Substitutions in a nanobody against a Hymenobacter addiction module protein

The target is an addiction module protein from Hymenobacter, possibly a single domain of it: MIYDTLTPDQLMGLTSEEIRAIIRKIGQRINQLHDQAQAILPTEEREKLSAEWRSIVQVRKTLYDRLYELGEDAFLAQAA

The starting nanobody, numbered sequentially like the target, is: EVQLVESGGGLVQAGGSLRLSCVASGIPLSLNIMAWYRQPPGNERDWVATIVGDSTYYADSVKGRFTVSRDNAKNTLYLQMNSLEPEDTATYYCWDFDSDIWGQGTLVTVSS

All structures and outcomes here are computed predictions, untested by experiment.

The first mutant combines L31F and N32S in CDR1 with S55H in CDR2, and at first pass it seems to hurt predicted binding. The model cannot place either the mutant or the starting design reliably on the target, so no contacts explain the difference. The starting design remains the parent, the best design so far and the basis for the next mutant.

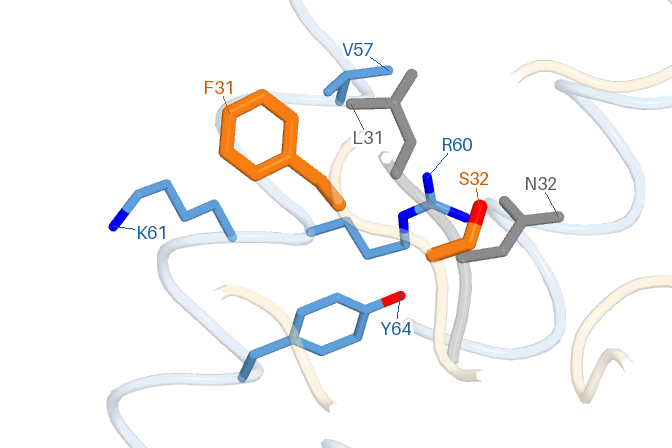
L31F and N32S near target V57, R60, K61 and Y64, with the old binder laid onto the new pose; old side chains are gray, new ones orange and target residues blue. Only one of the repeated predictions is pictured each time, with dashes for its possible hydrogen bonds; the text follows the consensus of the predictions, so the two can differ.

For the D98S, D100S mutant, predicted affinity falls relative to the parent. Two negative charges leave CDR3, but with neither design settling into a clear pose, the loss cannot be traced to any contact.

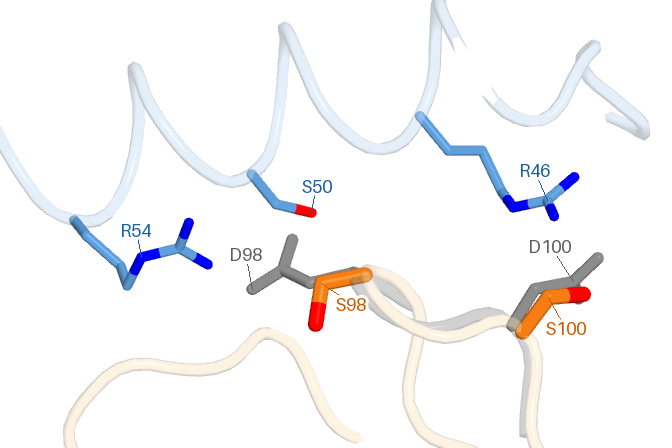
D98S and D100S near target R46, S50 and R54, with the old binder laid onto the new pose.

Versus the parent, F97M with S99Q is predicted to bind worse. CDR3 trades an aromatic ring for a flexible chain and a small hydroxyl for a longer amide. The placement is still uncertain, and the parent stays.

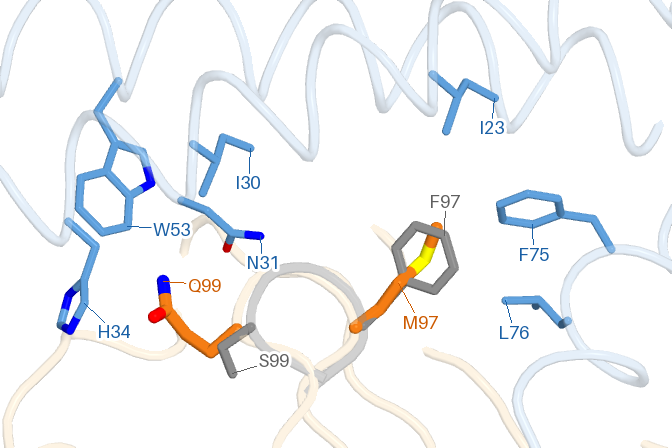
F97M and S99Q near target I23, I30, N31, H34, W53, F75 and L76, with the old binder laid onto the new pose.

F97E with D98E, again in CDR3, favors binding in the model. A well-defined complex now appears. The binder's E97 forms a salt bridge with target R20 and a hydrogen bond to target Y64, while its E98 rests against target G27. Long acidic side chains plausibly suit this arginine-rich stretch of helix, though neither substitution can take the credit alone. This mutant becomes the parent.

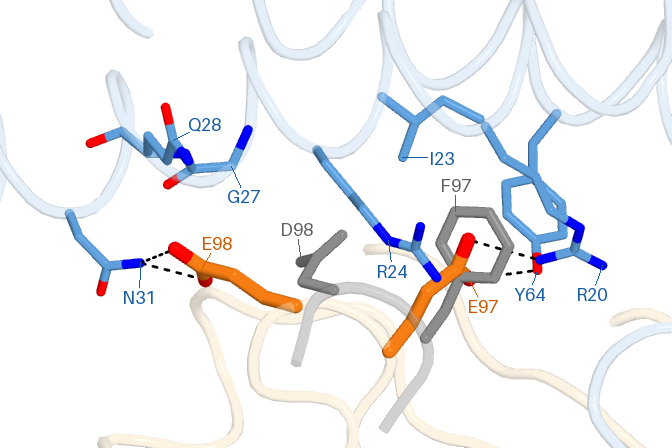
F97E and D98E with target R20, I23, R24, G27, Q28, N31 and Y64.

In comparison to the new parent, the binder carrying I33F, T50N and Y57H shows a large loss of predicted affinity. In the parent, all three residues touch target Y64. Binder I33 also lies against target R60, and binder Y57 contacts target Y68 and hydrogen-bonds to D65. The mutant has no reliable pose, perhaps because so much changes around one tyrosine, and it is dropped.

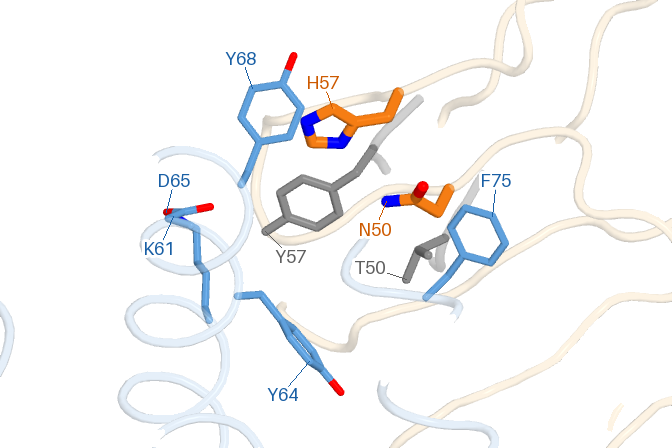
Y57H and T50N with target K61, Y64, D65, Y68 and F75.

In terms of predicted binding, L31I with I33S and D100E is a large improvement over the parent. Binder I31 keeps the leucine's packing on target I30, H34 and W53 and its backbone hydrogen bond to R60, and also touches N31. Binder S33 gives up the isoleucine's contact with target R60 but adds a hydrogen bond to Y64, against which it still sits. Binder D100 had no steady partner, whereas E100, one methylene longer, lies along target R24 and forms a salt bridge with it.

Elsewhere, binder N32 gains a hydrogen bond to target N31, binder D60 meets target E72, and binder E97 packs against target R24. Any of the substitutions could contribute, and all three are carried forward.

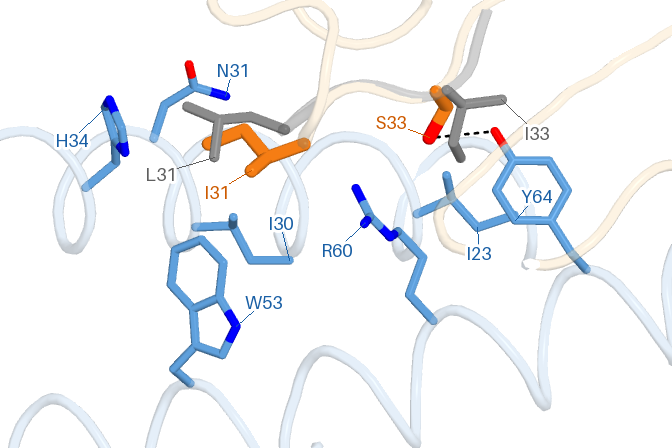
L31I and I33S with target I23, I30, N31, H34, W53, R60 and Y64.

A first look at I31L, Y58F and E97P suggests little change in predicted binding. Binder L31 keeps target H34 and W53 but loses I30 and N31. Binder F58 retains the hydrogen bond to target Y68, which comes from the backbone and needs no hydroxyl. Binder P97 gives up salt bridges to target R20 and R24 and only grazes Y64 and Q78.

The contacts just gained by binder N32 and D60 disappear, as does the packing of E100. In exchange, binder Y37 and W95 reach target A79, and binder Y57 packs against target D65. Gains and losses may cancel, and the parent is kept.

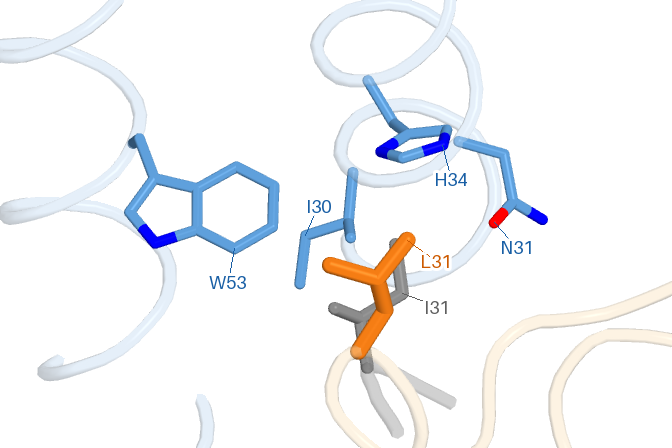
I31L with target I30, N31, H34 and W53.

For the S55K mutant, predicted affinity falls steeply. The parent's S55, in CDR2, only brushes target K61. A lysine would put a long, positively charged chain beside another, so repulsion or crowding is a reasonable guess, although the mutant gives no dependable pose to check.

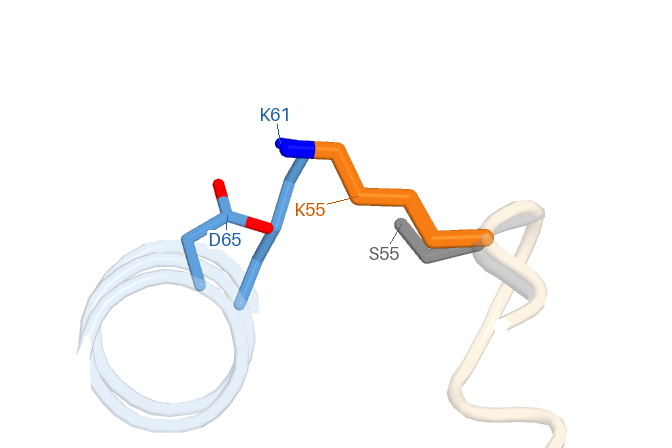
S55K near target K61 and D65, with the mutant laid onto the parent's pose.

Versus the parent, E97F is predicted to bind better. The salt bridges to target R20 and R24 go, and the ring instead packs against target I23, R24 and Q78, with a backbone hydrogen bond to R24. Binder Y37 and W95 again reach target A79, and binder Y57 packs against target D65. Covering the nonpolar parts of these side chains appears to be worth more than pairing charges, which must compete with water.

This restores the starting residue, so the earlier gain from F97E with D98E may owe more to E98. The mutant becomes the parent.

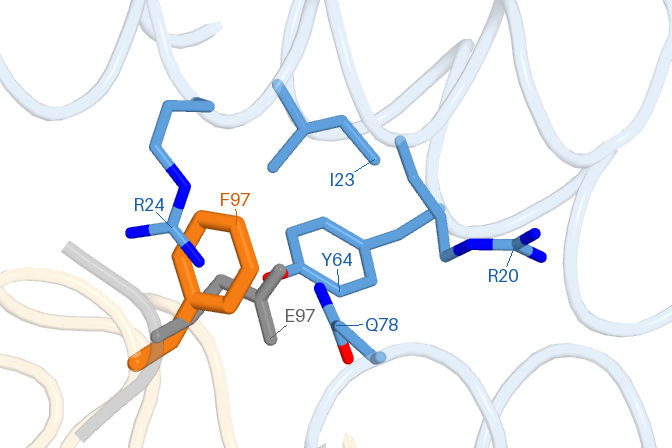
E97F with target R20, I23, R24, Y64 and Q78.

A59E, at the end of CDR2, strongly disfavors binding in the model. The parent's alanine makes only glancing contact with target E72, and binder D60 already lies near that acid. Another carboxylate probably adds repulsion or crowding, and the complex is no longer predicted with confidence.

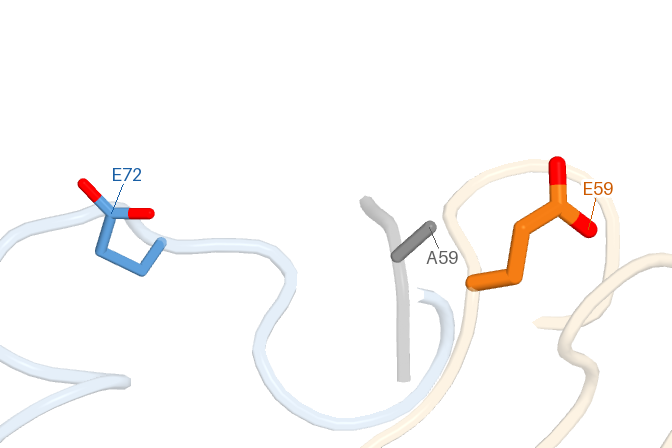
A59E with target E72.

In comparison to the parent, the binder carrying I31T, Y57S and F97W shows a large loss of predicted affinity and no clear pose. Threonine brings polarity to the target's I30, H34 and W53 patch. Serine removes a ring that spans target Y64, D65, Y68 and F75, and tryptophan adds bulk beside target I23, R24 and Q78. Their shares of the damage cannot be separated.

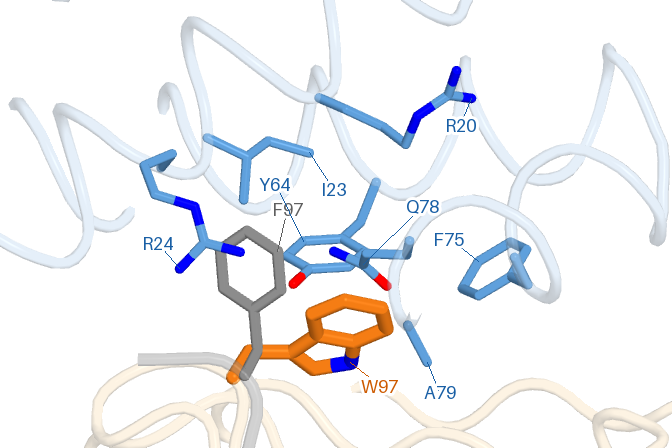
F97W near target R20, I23, R24, Y64, F75, Q78 and A79, with the mutant laid onto the parent's pose.

In terms of predicted binding, S33G is a step backward. The parent's serine both packs against target Y64 and hydrogen-bonds to it, while glycine hardly reaches it. A salt bridge between binder E98 and target R60 is also lost, and a new contact between binder W47 and target L76 evidently does not compensate.

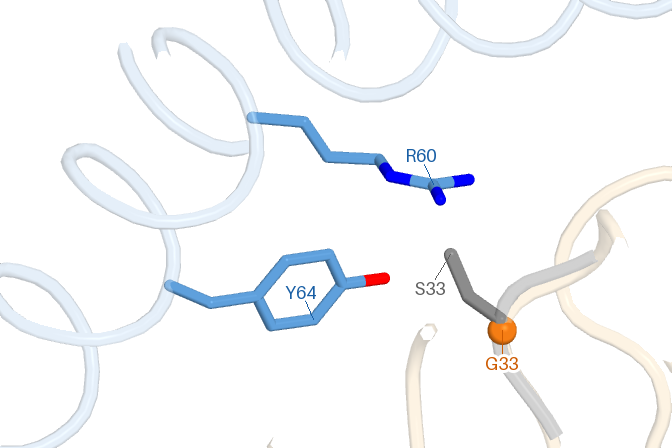
S33G with target R60 and Y64.

S33T, at first pass, seems neutral for predicted binding. Threonine preserves both the packing and the hydrogen bond with target Y64. The bridge from binder E98 to target R60 disappears here too, without apparent cost, which suggests that glycine suffers mainly from losing its hold on Y64. The parent keeps its serine.

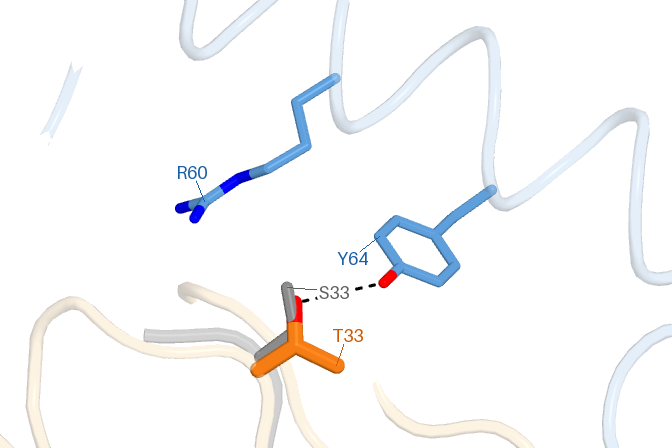
S33T with target R60 and Y64.

For the T50N, Y57R mutant, predicted affinity drops sharply and the pose becomes uncertain. In the parent, both CDR2 residues lie against target F75. Arginine could in principle pair with target D65, but it and the more polar asparagine may be poor partners for the surrounding aromatic rings.

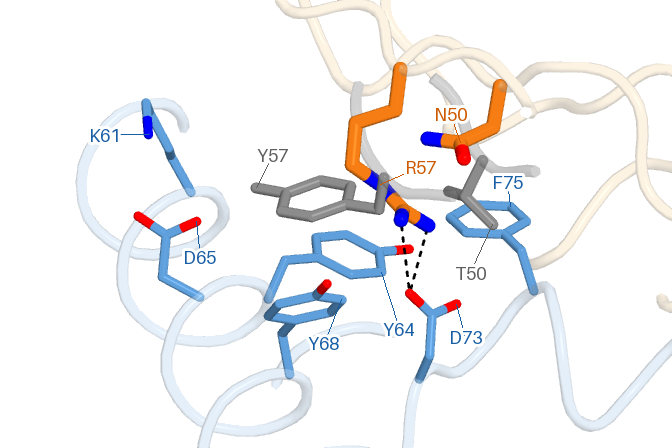
Y57R and T50N with target K61, Y64, D65, Y68, D73 and F75.

Versus the parent, T50W with A59K is predicted to bind worse. Binder W50 keeps the threonine's contact with target F75 and adds Y64 and Q78, while binder K59 forms a salt bridge with target E72. Target L76 loses binder Y37 and gains W47. These contacts look favorable overall and do not explain the result, a reminder that a richer interface need not be a better one.

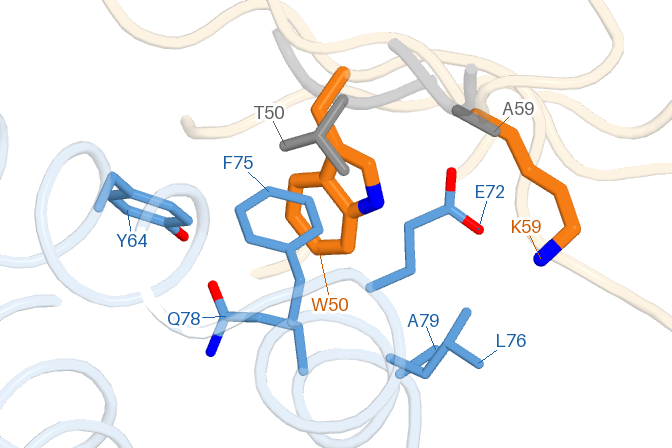
T50W and A59K with target Y64, E72, F75, L76, Q78 and A79.

The combination of I31W, Y57L and E98D strongly disfavors binding in the model, leaving no trustworthy pose. Tryptophan may be too large beside target I30, H34 and W53. Leucine cannot make the tyrosine's hydrogen bond to target D65, and aspartate has less reach toward target G27 and R60. No single cause is isolated.

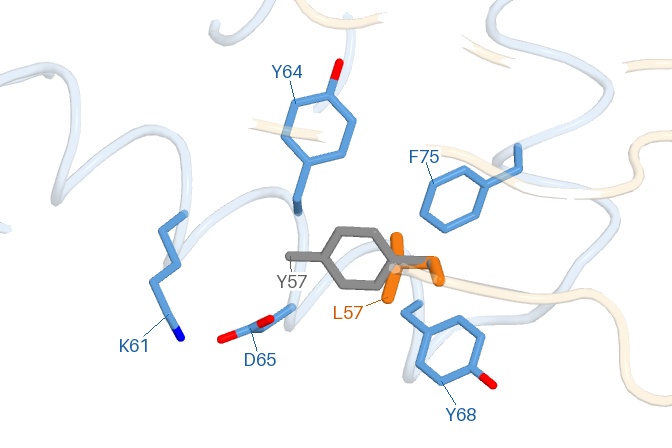
Y57L near target K61, Y64, D65, Y68 and F75, with the mutant laid onto the parent's pose.

The best design overall is the parent produced by E97F. It differs from the start by L31I, I33S, D98E and D100E, has a confidently modelled interface, and is predicted to bind far better. Its sequence is: EVQLVESGGGLVQAGGSLRLSCVASGIPLSINSMAWYRQPPGNERDWVATIVGDSTYYADSVKGRFTVSRDNAKNTLYLQMNSLEPEDTATYYCWDFESEIWGQGTLVTVSS

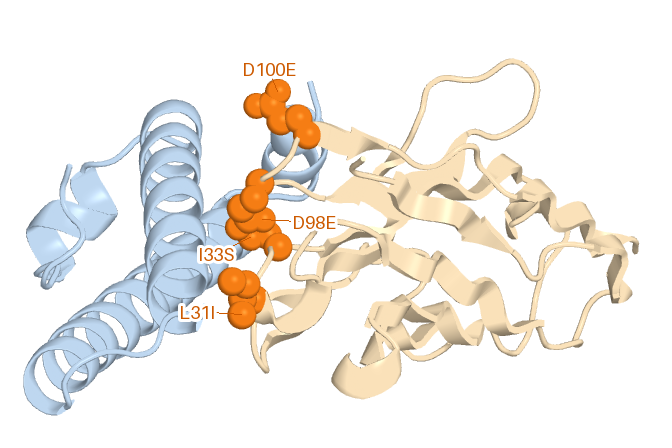
The final complex, with the target pale blue, the binder pale orange and the side chains that differ from the start as orange spheres.

Against this helical target, the predictions favor a medium-sized aliphatic residue at binder position 31, facing target I30, H34 and W53, and a small hydroxyl side chain at 33, serine or threonine, for target Y64. In CDR3 they favor phenylalanine at 97 against target I23, R24 and Q78, with glutamates at 98 and 100 within reach of target R60 and R24. They also favor keeping tyrosine at 57 across target Y64, D65, Y68 and F75: every mutant replacing it fares far worse, although each carries other substitutions too. Binder Y37, W47, W95 and W102, never varied, complete the interface over the target's surface from Y68 to A79.

The predictions disfavor lysine at binder position 55 near target K61, glutamate at 59 near target E72, and glycine at 33. With less certainty, since these changes come only in combinations, they also argue against aromatic bulk at 31 and 33 and against replacing the threonine at 50 with asparagine or tryptophan.